# Design review: a minibinder against a DUF1311 protein

The target is a DUF1311 domain-containing protein from Comamonadaceae.

Target sequence: MNACAVRDYRAADAALNIRYREVMAELPTGPRVALRQAQREWLRRRDPACKTEARSSEGGSIWPLAFYGCLEKSTRDRTTALDAWKGRR

The starting design is a helical minibinder of 92 residues, with no reliably predicted position on the target.

Starting sequence: DELEELLDEAIEEFYEEIKELYADDPEVIKTAKKAKKKLKKALKKAAKSKGGKKAVIKAAEKILAEEIKSIGNIKMLAIIFLDEVEDAYELA

Modelled complex:
């Protein structure tokens, strides 16, 4: 079992948390409420989706490496997606 | 009043989100329920203190560190919860 995949996911999680705080600090109340709700919904879907993808990729078995890789990619993609929220009023 | 209601709603939503994400992990749910009880008591008391928003945030952070520090996957939920607590003061 490879601890590097978990380490890489944890780094992506930390980067997302930083970017979320940065974007939220620049948003007025309306968009802040909307982004907070969107973030909740994204988080609710991430883990189940990654379990399903890892199961499919590994012949129906959950493989921890595939799962944490999916978590990392989804988390880094979400971090980039937060940029679309900048400047909203 | 309105502030206490907003804080209660934030705490309940935080708990419900943990229950949904960790529905098949009874130890996490037990921990989250304990954290909910502590948050409701402590934030209600802190909200009535003269320390204002800063006292409420500090009390919430202490309880989160004590009760859910071992559940690393929920850091984003904790950040979202703390952000909602801060916004409650703007809405009240």
């Amino acid at each position: 079992m490879n601890a590097c995949a978990v380490r890489d996911y944890r780094a992506a999680d930390a980067a997302l948390n930083i970017r979320y705080r940065e974007v939220m600090a620049e948003l007025p109340t309306g968009p802040r409420v909307a982004l907070r709700q969107a973030q909740r919904e994204w988080l609710r879907r991430r883990d189940p989706a990654c379990k399903t993808e890892a199961r499919s990729s590994e012949g129906g078995s959950i493989w921890p490496l595939a799962f944490y890789g999916c978590l990392e990619k989804s988390t880094r993609d979400r971090t980039t997606a937060l940029d679309a929220w900048k400047g909203r009023r | 009043d309105e502030l206490e209601e907003l804080l209660d709603e934030a705490i309940e939503e935080f708990y419900e989100e943990i229950k949904e994400l960790y529905a098949d992990d009874p130890e996490v749910i037990k921990t989250a329920k304990k954290a909910k009880k502590k948050l409701k008591k402590a934030l209600k008391k802190a909200a009535k203190s003269k320390g204002g928003k800063k006292a409420v945030i500090k009390a919430a952070e202490k309880i989160l560190a004590e009760e859910i520090k071992s559940i690393g996957n929920i850091k984003m939920l904790a950040i979202i919860f703390l952000d909602e607590v801060e916004d409650a003061y703007e809405l009240a």

Structures and outcomes alike are computed rather than measured, each effect coming from a comparison of predicted interfaces. Substitutions are always in the binder, and each design is compared with its parent, the best design so far.

## Helix 4 and the target's arginines

The first design makes D83T in helix 4, where the aspartate has no contacts that can be assigned. The variant is predicted to bind far better and becomes the parent. T83 hydrogen-bonds to target Y20 and R36 and rests against Y20 and M24. Its hydroxyl and methyl groups probably suit this partly polar, partly hydrophobic spot.

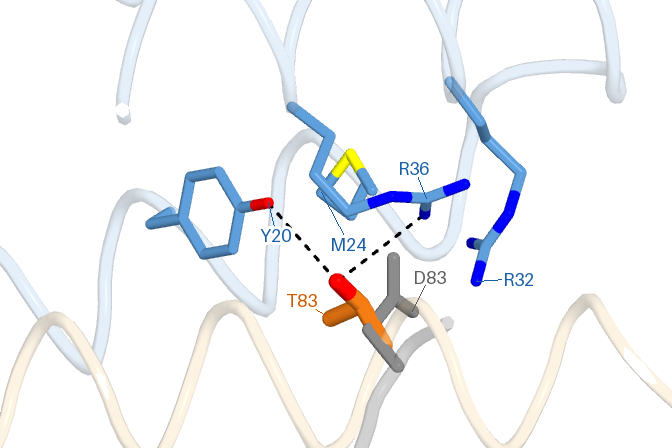
D83T beside target Y20, M24, R32 and R36, with the old side chain gray, the new one orange and target residues blue. Dashes in these pictures mark polar contacts in a single prediction; the discussion ignores those that don't recur across predictions.

T83D, E84Q and E86D alter that threonine and the glutamates paired with target R40 (E84) and R21 and R32 (E86). Computationally, this binder fares far worse than the parent. D83 forms salt bridges with target R32 and R36 but leaves Y20 and M24, Q84 hydrogen-bonds to R40, and D86 only grazes R32. Losing the threonine is the likeliest cause, though it is not isolated here.

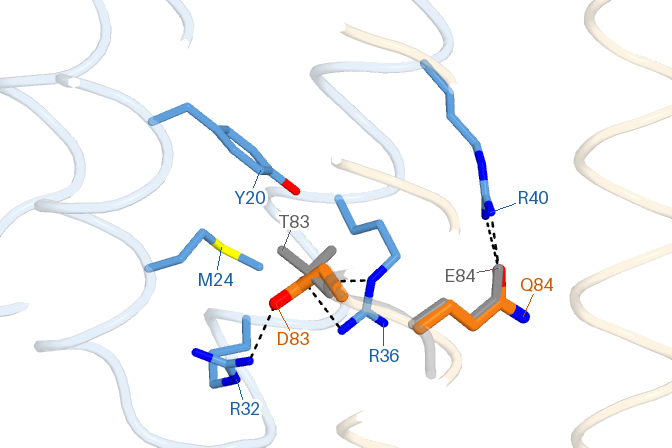
T83D and E84Q with target Y20, M24, R32, R36 and R40.

## Helix 1 and the loop before helix 4

Next come E17D, N73D and E84Q. Binder E17 pairs with target R40 and R44, N73 hydrogen-bonds to target Y9 and D47, and E84 pairs with R40. The predicted interaction benefits, and all three are carried forward. D17 keeps its salt bridges, D73 only brushes Y9, and Q84 still lies against target R36. These mostly reduced contacts do not explain the gain.

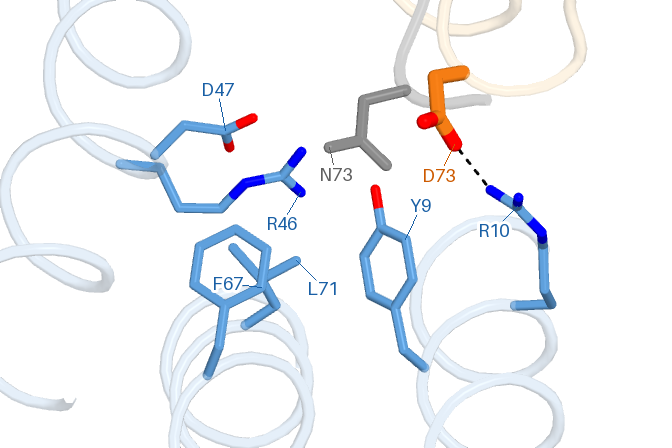
N73D among target Y9, R10, R46, D47, F67 and L71.

D73G, L82Y and E90Q replace residues in marginal contact with target Y9, R21 and T29, respectively. The modelled result is essentially no change, so the parent stays. G73 and Y82 remain peripheral and Q90 has no lasting contact, suggesting that these positions contribute little in this parent.

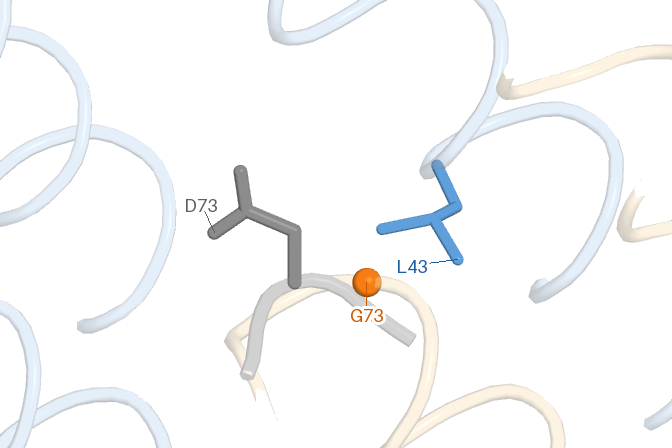
D73G near target L43, with the old binder laid onto the new pose.

The next design combines E13N, G72K and I79N. Binder E13 pairs with target R40, G72 has no regular partner, and I79 lies across target N17, Y20 and R21. This variant is expected to bind better and becomes the parent. N13 gives up the salt bridge, but K72 pairs with target D47 and leans on Y9, despite nearby R46. N79 hydrogen-bonds to target N17 while staying against Y20 and R21. Either new polar contact could account for the gain.

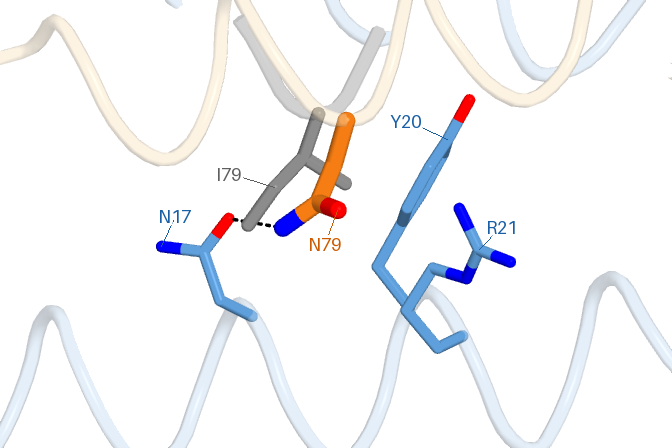
I79N with target N17, Y20 and R21.

## Helix 3

I57V shortens a side chain that makes no persistent target contact. In the calculation, it binds comparably to the parent and is not kept. Valine does not engage the target either, which probably explains the indifference.

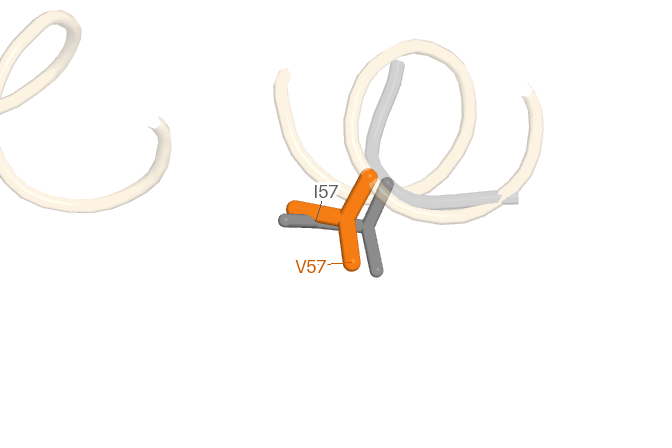
I57V, with no target residue close enough to draw.

## Around position 80

N13E, D73I and I80Y come together. Binder N13 skims target R40. In this parent, D73 hydrogen-bonds to target Y9, pairs with R46 and touches L43, while I80 nestles against R36, Q39 and R40. The predicted interaction suffers. E13 regains its salt bridge, and Y80 adds contact with target Y20 and a hydrogen bond to Q39, but I73 loses its hold on the target. That loss or the tyrosine's bulk may be responsible.

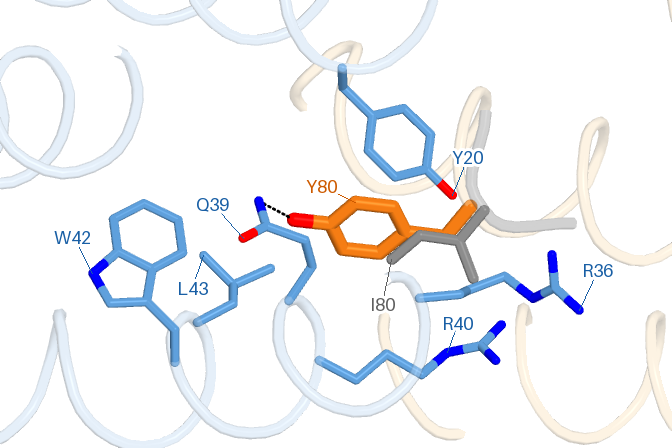
I80Y among target Y20, R36, Q39, R40, W42 and L43.

G51D, K75G and I80L change a loop glycine without target partners, a lysine grazing target D13, A14 and N17, and the same isoleucine. The computed outcome matches the parent, which stays. D51 finds no partner and G75 remains marginal. L80 preserves the isoleucine's contacts and adds target Y20, so a similar aliphatic side chain seems acceptable.

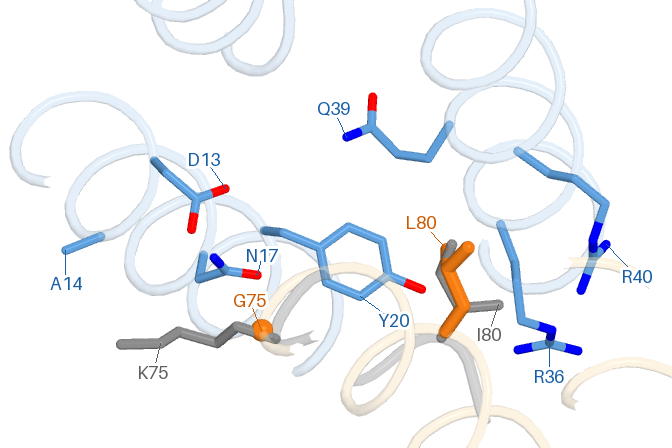
I80L and K75G with target D13, A14, N17, Y20, R36, Q39 and R40.

I80K alone puts a charge where isoleucine meets target R36, Q39 and R40. The variant is predicted to bind far worse. The binder adopts a different pose, with K80 pairing with target D13 and touching L43. A positive charge between the arginines probably disfavors the original arrangement.

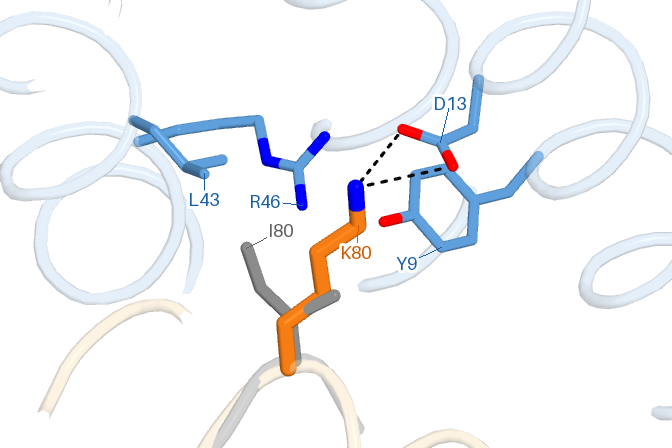
I80K with target Y9, D13, L43 and R46, the old binder laid onto the new pose.

N13Q, N79F and I80K alter that isoleucine, the binder's light contact with target R40, and its hydrogen-bonding asparagine beside target N17. Computationally, the binder compares very unfavorably with the parent. The pose again changes: Q13 brushes target R44 and D47, F79 meets V6, and K80 pairs with D47 beside F67. Since I80K is damaging alone, this says little about the other substitutions.

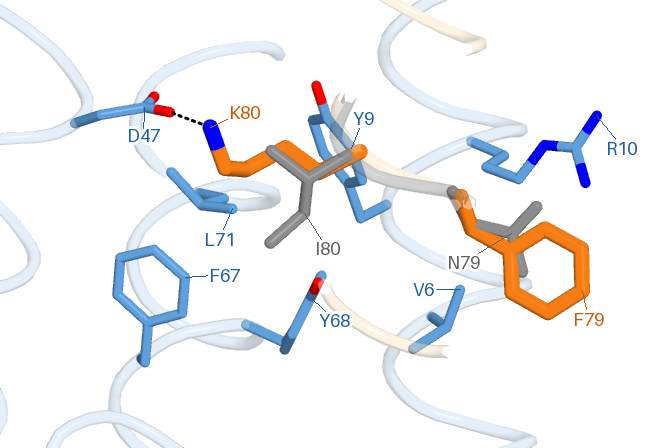
I80K and N79F with target V6, Y9, R10, D47, F67, Y68 and L71, the old binder laid onto the new pose.

## Along the face of helix 4

E20D, M76I and D87Y follow. Binder E20 lies against target R44, M76 against target L16, Y20 and L43, and D87 pairs with R32 and R36. Predicted binding suffers greatly, and the model can no longer place the binder reliably. Losing methionine's reach or aspartate's charge could each matter, but there are no new contacts to interpret.

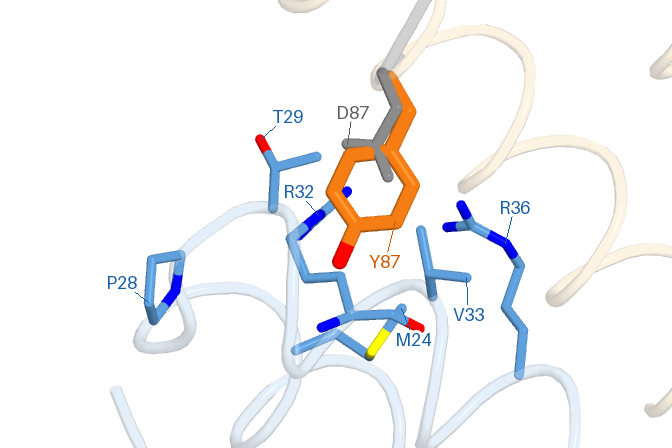
D87Y with target M24, P28, T29, R32, V33 and R36, the variant laid onto the parent's pose.

K75G, A78M and Q84E change the peripheral lysine, an alanine without target contacts, and the glutamine that hydrogen-bonds to target R40. The modelled result is no real change, and the parent is retained. G75 and M78 contribute little contact, while E84 forms a salt bridge with R40. Either an amide or a carboxylate appears to serve there.

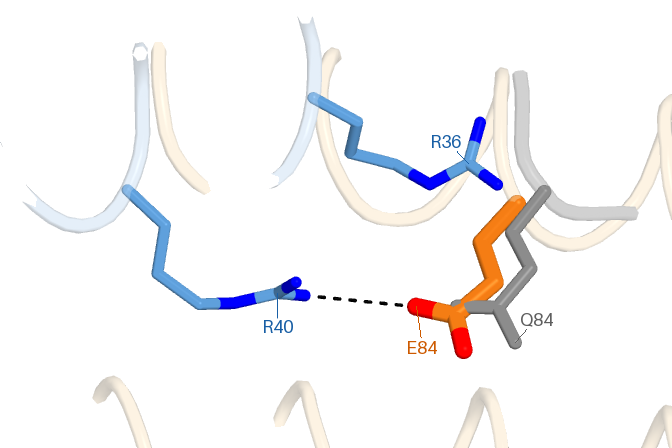
Q84E with target R36 and R40.

K75M, M76A and Q84L replace the same lysine, the methionine spanning target L16, Y20 and L43, and that glutamine. The variant is expected to bind far worse. M75 stays marginal, A76 reaches only L43, and L84 touches target R36 but cannot hydrogen-bond to R40. Lost hydrophobic contact at 76 is a plausible cause, as is the lost polar group at 84.

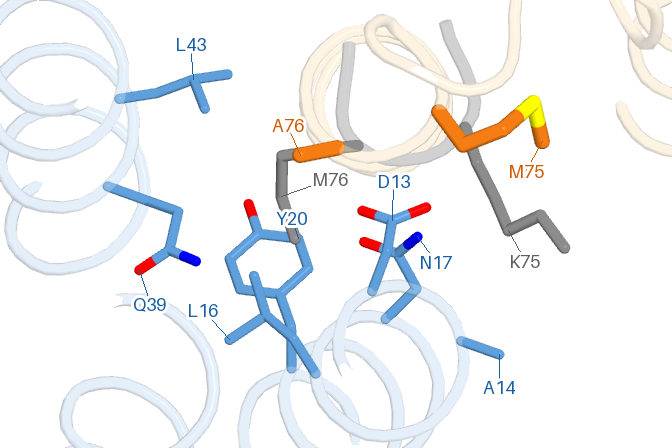
M76A and K75M with target D13, A14, L16, N17, Y20, Q39 and L43.

T83Q, Q84I and E90Q alter the threonine bonded to target Y20 and R36, the glutamine bonded to R40, and a glutamate skimming T29. In the calculation, this binder falls far behind the parent. Q83 touches target M24 and hydrogen-bonds to R32 but leaves Y20. I84 loses R40, Q90 has no stable partner, and binder E86 loses its salt bridges. The longer side chain at 83 may disturb the fit, though 84 could share the blame.

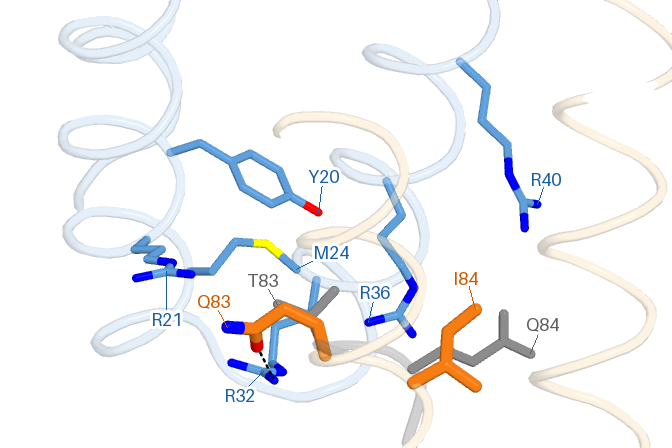
T83Q and Q84I with target Y20, R21, M24, R32, R36 and R40.

K72G, N79I and T83D restore starting residues in place of those engaging target D47, N17 and Y20, respectively. The predicted interaction suffers badly. G72 disengages, I79 keeps contact without the hydrogen bond, and D83 retains only a salt bridge with target R36. Charge pairing again seems a poor replacement for threonine's fit, although the reversions are not separated.

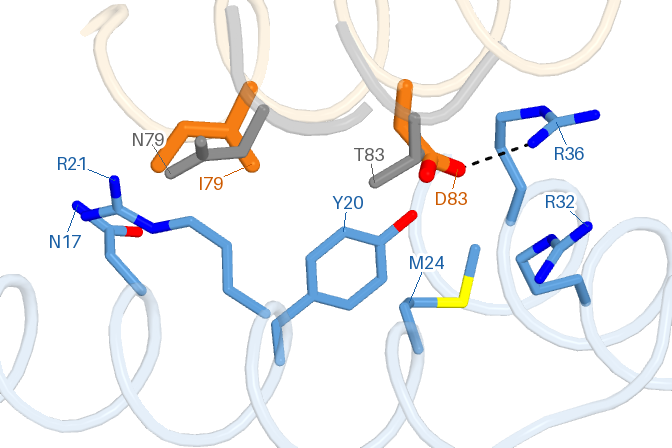
T83D and N79I with target N17, Y20, R21, M24, R32 and R36.

K75G alone removes the side chain that grazes target D13, A14 and N17. The computed outcome is level with the parent, which stays. G75 still brushes N17, and the lysine appears dispensable.

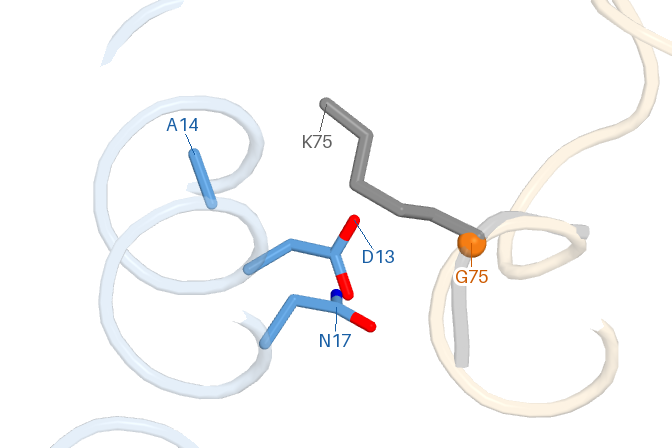
K75G with target D13, A14 and N17.

## What the target wants

The best design carries E13N, E17D, G72K, N73D, I79N, D83T and E84Q. It has a confidently modelled interface and is predicted to bind far better than the start.

Final sequence: DELEELLDEAIENFYEDIKELYADDPEVIKTAKKAKKKLKKALKKAAKSKGGKKAVIKAAEKILAEEIKSIKDIKMLANIFLTQVEDAYELA

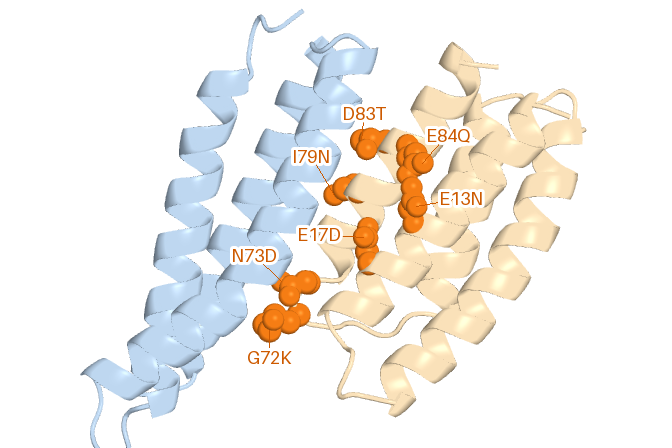
The final complex, with the target pale blue, the binder pale orange and side chains that differ from the start as orange spheres.

The predictions favor helix 4 lying along the target's helices, with threonine at 83 against target Y20, M24 and R36, and isoleucine or leucine at 80 beside R36, Q39 and R40. Evidence from combined substitutions also supports methionine at 76 and glutamine or glutamate at 84. Binder L21 and L77 add hydrophobic contact with target L43.

Around this core, the favored design places acids at binder positions 17, 73, 86 and 87 against target arginines, K72 against target D47, and N79 against target N17. Their individual contributions remain untested. Positions 57 and 75 tolerate the changes tried, as apparently do 51 and 78.

The predictions argue most directly against lysine at 80 and aspartate at 83. With less certainty, they discourage glutamine at 83, alanine or isoleucine at 76, and hydrophobic residues at 84.